Nanobody design against the WGR domain-containing protein of Iodobacter

The target is a WGR domain-containing protein from Iodobacter, or possibly one domain of it: MAKKLSEEHQQLLDQLQSARCIEWHSIDPSRNRFRFYIIECLPADLFGMLELTIRNGRIGHVSANKPRCLVVVESVQEQVTAMRKECARRLKHGYMPVIVHQ

The starting nanobody, numbered sequentially rather than by an antibody scheme: QVQLQESGGGLVQAGGSLRLSCAASGGKKIPLYMAWFRQAPGKAREFAAGINYDGYITDYEDSVKGRFTISRDNAKNTMYLQMNSLKPEDTAVYYCAAAVLVTSYGARRESDYDYWGKGTQVTVSS

Predicted complex (target, then binder):
């Protein structure tokens, strides 16, 4: 199946399983690609809803970027599942984790 | 569970060059950051150079900047330190270190690293 994660990608996902915030970089100088992608699991809001936020852009630019909502869920388990799914997507799109907070 | 093995140390005259290697093996974990530390006789072990997994983020202690070049070949699971213009003050045991996860840029403290090699001696004669 062309969509299966590589052994390396599966190992990285396992290493990241407790992460609450990850900064990702995608670097390809031949294509002038220098991108960052930050994903964070926010704690539950006043109503018990759990948000997964993202912020992305070009590395080295000084412009301000605001976090935006990727998904809102009703449980920690759903938030962890959404986080793992998004980490898998970042790996498949050529991103590597560079800073990880638990 | 990650094992690190340094090689390439030796005796060299001031002004000379050496290339150190650090081979990683034995574990499934992928170190997202690796570094060289060094310990001169009677001194604390100090950070010398560090590199992230893709190799585009590098960090050098001021005393080696411009003379040392860190690089990484992930296909061989090996990190290198090219040391040029060596000085007697560079005499030390050089240690390879690896961190599975990194929480900040500029991981320069020993506590930032999970795995350590046994070290390789570099001696620079005047």

All structures and effects on binding described here come from a prediction model, not from laboratory measurement.

The first round makes the change I30R in CDR1, which is predicted to impair binding severely. The binder's Ile30 rests against Glu8, Gln11 and Leu12 on a target helix, and its backbone hydrogen-bonds to Gln15. With arginine, the model cannot place the nanobody reliably. A long, charged side chain probably fits poorly where a compact hydrophobic one covers Leu12. The starting design remains the parent sequence.

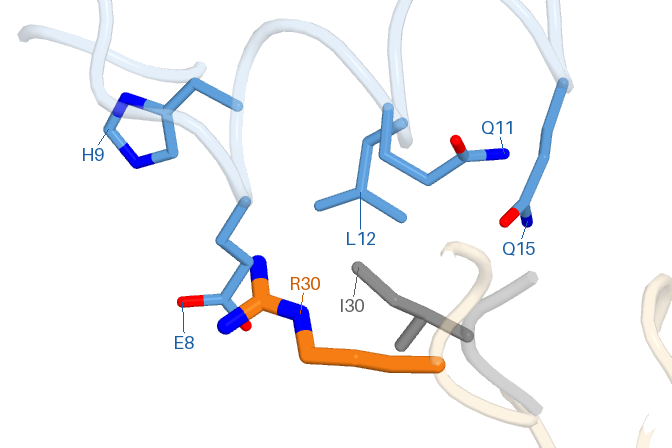
I30R laid onto the parent's pose near target Glu8, Gln11, Leu12 and Gln15, with the old side chain gray, the new one orange and target residues blue. Throughout, dashed lines are the polar contacts of just the one model drawn; the discussion ignores those that don't recur across predictions.

Next, D54N and Y56T together in CDR2 come out behind in the prediction. Asn54 sits closer against the target's Met96 than the aspartate does. Thr56 still meets the target's Ile27, but lacks the tyrosine's hydrogen bond and ring contact with His25. That loss is a plausible cause, though the changes are not separated, and neither is kept.

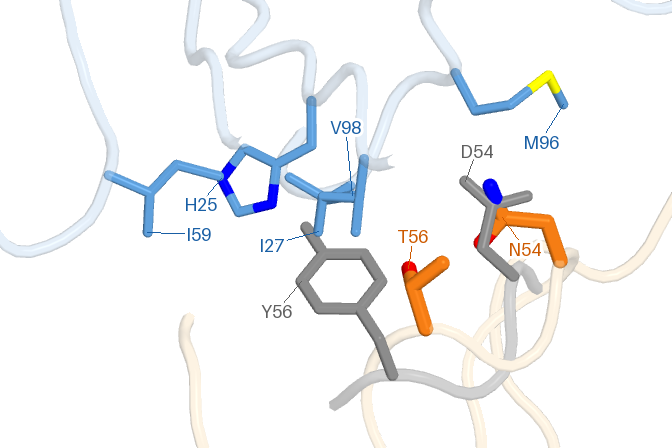
Y56T and D54N with target His25, Ile27 and Met96.

The predicted effect of combining K29R, Y56H and L101T is strongly negative. In the parent sequence, Lys29 only grazes the target's Gln11 and Gln15, Tyr56 engages His25 and Ile27, and Leu101 in CDR3 lies against the target's Val100. The variant has no dependable binding position, so blame cannot be assigned, although histidine and threonine both offer less nonpolar surface than the residues they replace. All are dropped.

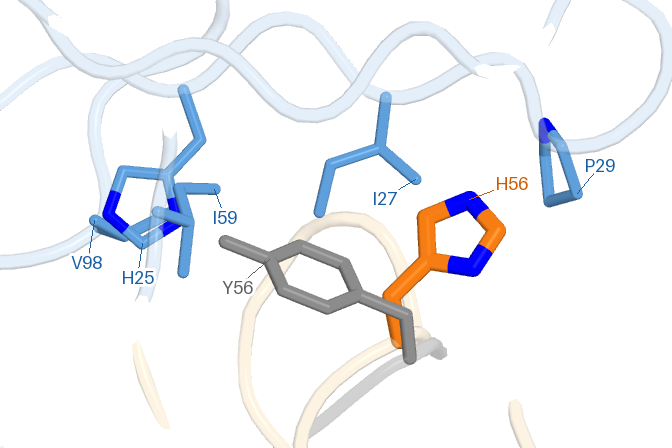
Y56H with target His25, Ile27 and Pro29.

Y56L, made alone, is predicted to be harmful. Like threonine, leucine keeps the contact with the target's Ile27 and loses His25. Hydrophobicity by itself therefore seems insufficient on this strand, where tyrosine offers a longer reach and a hydroxyl. Tyr56 stays.

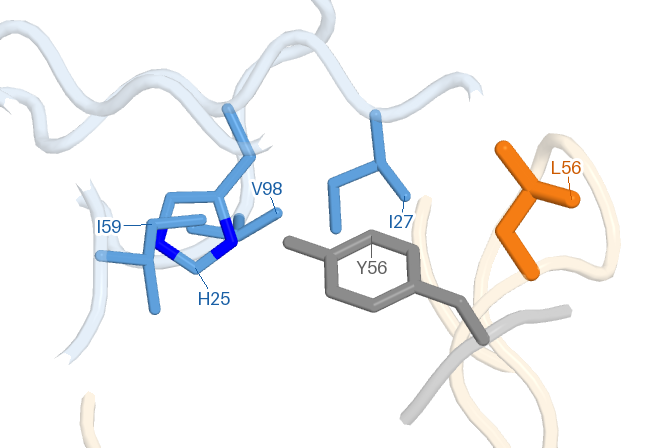
Y56L with target His25 and Ile27.

V102M in CDR3 is predicted to improve binding. Both valine and methionine lie against the target's Ile99 and pair backbone to backbone with its Val100. Nearby, the binder's Tyr105 shifts its nonpolar contact from His25 to Glu23 while still hydrogen-bonding to both. The flexible methionine may fit the hydrophobic strand better, but its unchanged partners do little to explain the gain. This variant becomes the parent sequence.

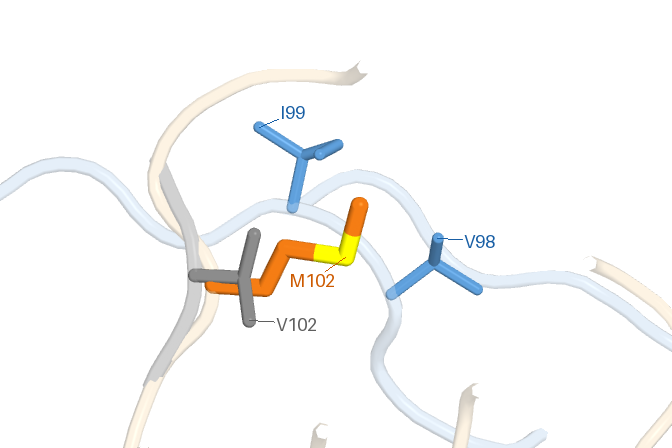
V102M with target Val98 and Ile99.

A round with K28Y, L32R and Y105I ranks far worse, and the model no longer finds a trustworthy complex. Lys28 is peripheral in the parent, but Leu32 covers the target's Pro97, and Tyr105 hydrogen-bonds to Glu23 and His25 while touching Val98 and Ile99. Arginine brings charge to a nonpolar contact, and isoleucine cannot make those hydrogen bonds. Either could matter, and the set is discarded.

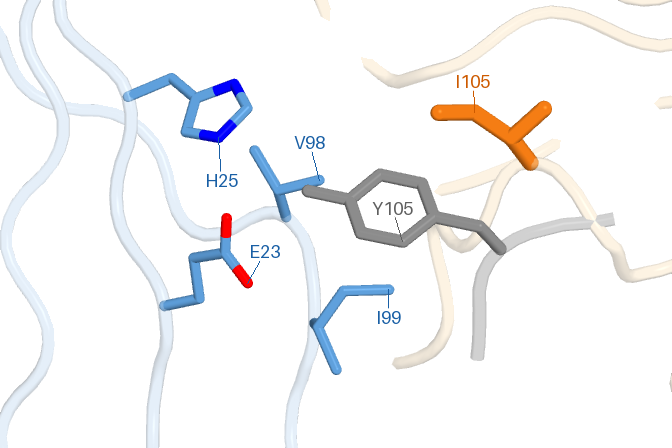
Y105I superimposed on the parent's pose, with target Glu23, His25, Val98 and Ile99.

Pairing I30Y with T103H is predicted to be very harmful. The binder's Thr103 lies only loosely along target residues Ile99 to His101, whereas Ile30 fits against the helix. The variant's placement is too uncertain to read contacts from. Given the result with arginine, position 30 may have little room for a large side chain, though His103 could contribute. The parent sequence stands.

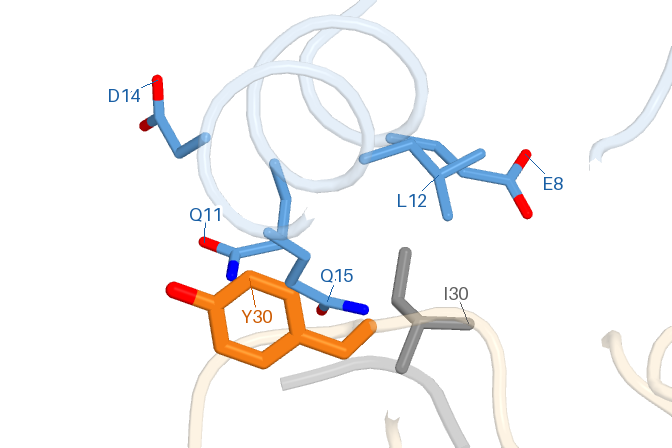
I30Y laid onto the parent's pose, with target Glu8, Gln11, Leu12 and Gln15.

I57V, T103Q and S104T together are predicted to be harmless, with no clear benefit. All three positions touch the target lightly before and after: 57 near His25 and Val98, and 103 and 104 near Ile99. Gln103 also brushes the target's Gln102, and the binder's Tyr56 picks up Pro29. These marginal positions appear to accept modest substitutions, but the changes are not carried forward.

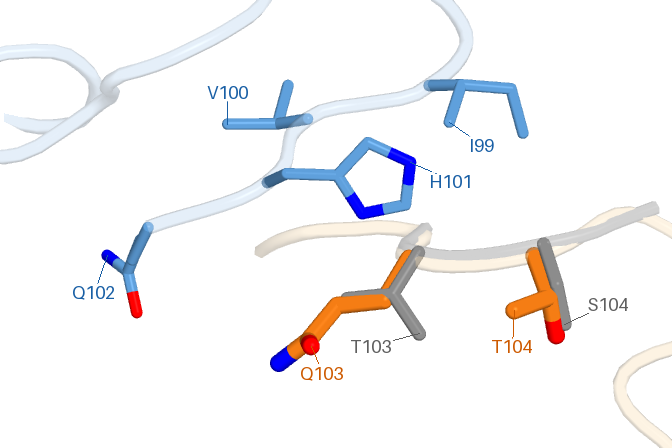
T103Q and S104T with target Ile99, Val100, His101 and Gln102.

With K29R and L32E in CDR1, the design falls far behind in the prediction and cannot be docked with confidence. The first change preserves the charge near the target's Gln11 and Gln15, while the second puts a carboxylate where leucine covers Pro97. The leucine's loss is the likelier cause on chemical grounds, but K29R also appears in an earlier unsuccessful set and cannot be cleared. Neither is retained.

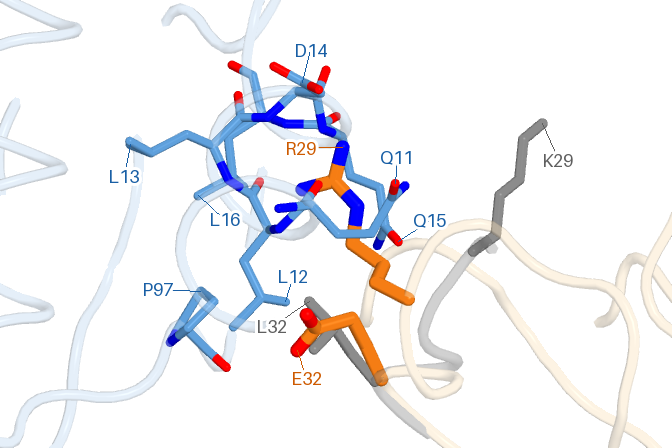
K29R and L32E superimposed on the parent's pose, with target Gln11, Gln15 and Pro97.

K28Y, D54E and Y56R together are predicted to impair binding greatly. In this parent, Lys28 skims the target helix, Asp54 has no lasting contact, and Tyr56 leans on the target's Ile27. No reliable arrangement emerges for the variant. Trading an aromatic ring for a charge beside Ile27 may be responsible, although Tyr28 is also a suspect. The parent is unchanged.

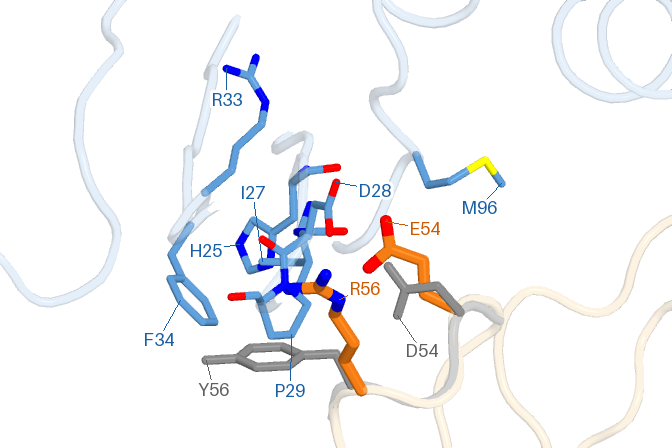
Y56R and D54E laid onto the parent's pose, with target His25, Ile27, Pro29 and Met96.

For L101Q with T103I in CDR3, the predicted effect is sharply negative, and the binding position becomes uncertain. Leu101 contacts the target's Val100 and Gln102 in the parent, and glutamine makes that side chain polar. Since position 103 touches lightly and tolerates glutamine, the loss of hydrophobic cover at 101 is the more plausible explanation, though it is not isolated. Both changes are rejected.

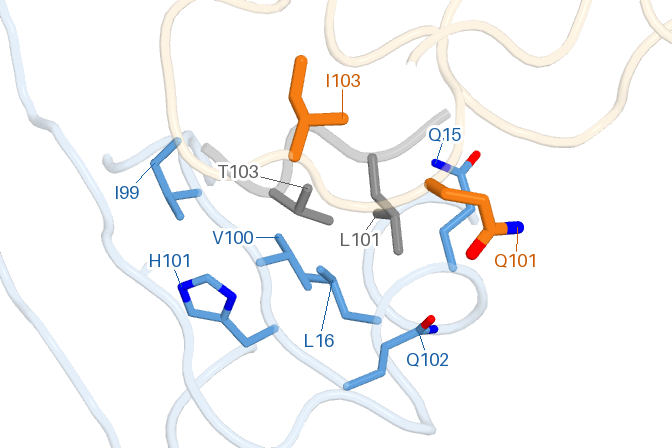
L101Q and T103I superimposed on the parent's pose, with target Ile99, Val100, His101 and Gln102.

The combination of K28T, K29T and A107P comes out ahead in the prediction. Thr28 forms a hydrogen bond to the target's Gln11, which the lysine merely brushes. Thr29 remains peripheral, and position 107 stays clear of the target, though proline may stiffen CDR3. Elsewhere, the binder's Tyr56 gains target Pro29 and Met102 gains target Val98, while the binder's Val100 loses Gln15. The new hydrogen bond is an attractive explanation, but credit belongs to the set, which enters the parent sequence whole.

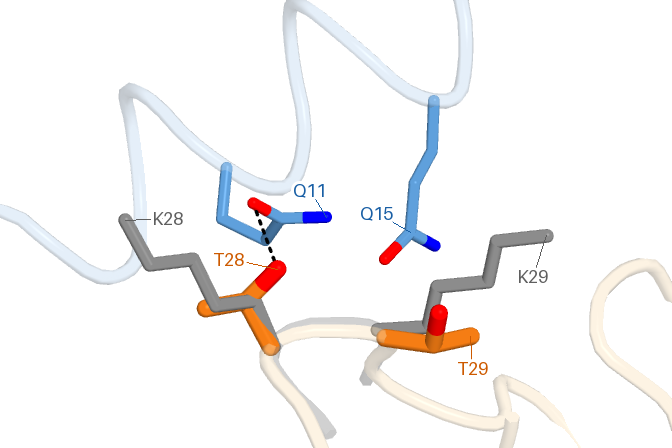
K28T and K29T with target Gln11 and Gln15.

D54E alone leaves predicted binding about the same. The longer glutamate reaches the target's Met96, which aspartate only grazes. The binder's Tyr56 trades Pro29 for renewed contact and a hydrogen bond with His25, and the binder's Val100 recovers Gln15. These contacts bring no net gain, so the His25 bond may be only part of tyrosine's value at 56. The result also makes D54E an unlikely culprit in its earlier combination. Asp54 is retained.

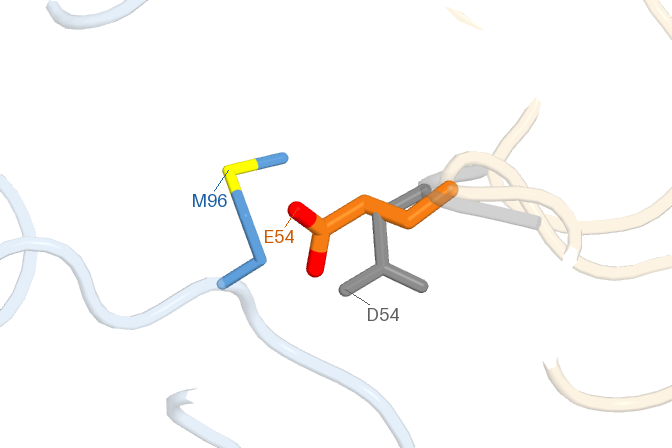
D54E with target Met96.

P31F with L101F is predicted to be helpful. Phe101 keeps leucine's contacts with the target's Val100 and Gln102 and extends to Gln15 and Leu16, bridging the end of the strand and the helix. The binder's Thr103 also regains a backbone hydrogen bond to His101. Position 31 has no persistent target contact as either residue. The larger hydrophobic surface at 101 probably drives the gain, although an effect of Phe31 on loop shape is possible. Both join the parent sequence.

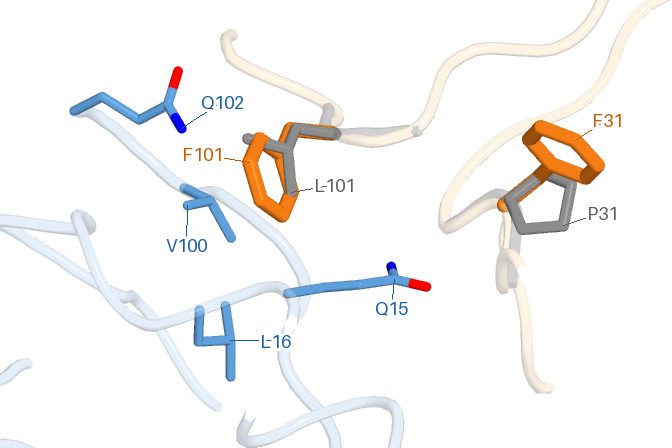
L101F and P31F with target Gln15, Leu16, Val100 and Gln102.

L32V, F101Q and Y105R together rank much worse, leaving no credible binding position. Valine shortens the side chain over the target's Pro97, glutamine removes the ring spanning Leu16 and Val100, and arginine replaces the tyrosine bonded to Glu23 and His25. Arginine could in principle pair with Glu23, but any such benefit is hidden when so much changes at once. None is adopted.

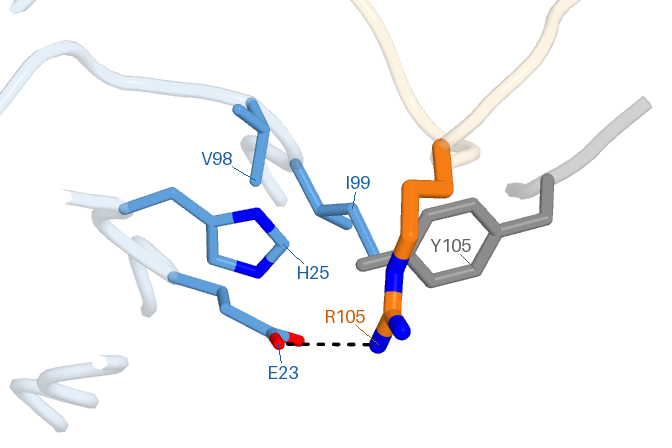
Y105R with target Glu23, His25, Val98 and Ile99.

On its own, Y105L is predicted to impair binding. Leucine holds on to the target's Ile99 but loses Val98, the contact with Glu23, and the hydrogen bonds to Glu23 and His25. The binder's Tyr56 also slips from Pro29, and Met102 from Ile99. This site seems to need both tyrosine's ring and its hydroxyl, so Tyr105 stays.

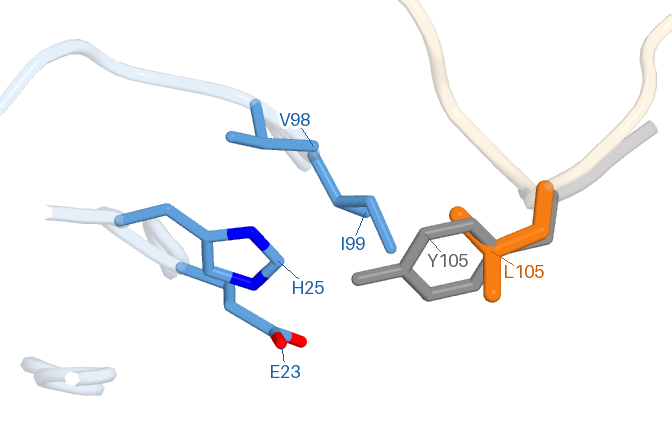
Y105L with target Glu23, His25, Val98 and Ile99.

The best design carries K28T, K29T, P31F, L101F, V102M and A107P. It ranks far better than the start in the prediction, and its interface is modelled with confidence: QVQLQESGGGLVQAGGSLRLSCAASGGTTIFLYMAWFRQAPGKAREFAAGINYDGYITDYEDSVKGRFTISRDNAKNTMYLQMNSLKPEDTAVYYCAAAVFMTSYGPRRESDYDYWGKGTQVTVSS

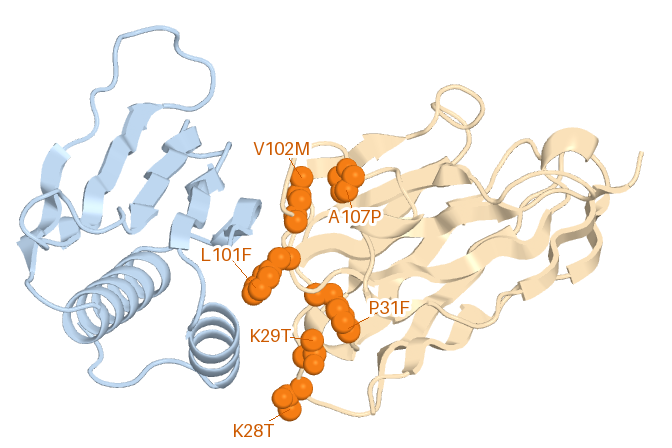
The final complex, with the target pale blue, the binder pale orange and side chains that differ from the start as orange spheres.

The predictions favor a binder that grips both the target's helix from Glu8 to Leu16 and the neighbouring strands. Along the helix, they favor compact, hydrophobic Ile30 against Leu12 and, as part of a set, a short polar Thr28 bonded to Gln11. Tyr53 hydrogen-bonds to Glu8 and contacts Met96, but is never varied. Along the target strand from Pro97 to His101, the preferred binder residues are hydrophobic: Leu32 over Pro97, a large aromatic at 101 between Leu16 and Val100, and Met102 against Ile99, with the backbone hydrogen bonds from 102 and 103 preserved. Tyrosine is favored at 56, beside the target's Ile27 and Pro29, and at 105, where it hydrogen-bonds to Glu23 and His25.

The predictions argue against arginine at 30 and against aliphatic replacements for Tyr56 or Tyr105. They also disfavor charge at 32 and polar side chains at 101, though that evidence comes only from combined changes. Binder positions 54, 57, 103 and 104 appear to tolerate modest changes, with no predicted gain from those tried.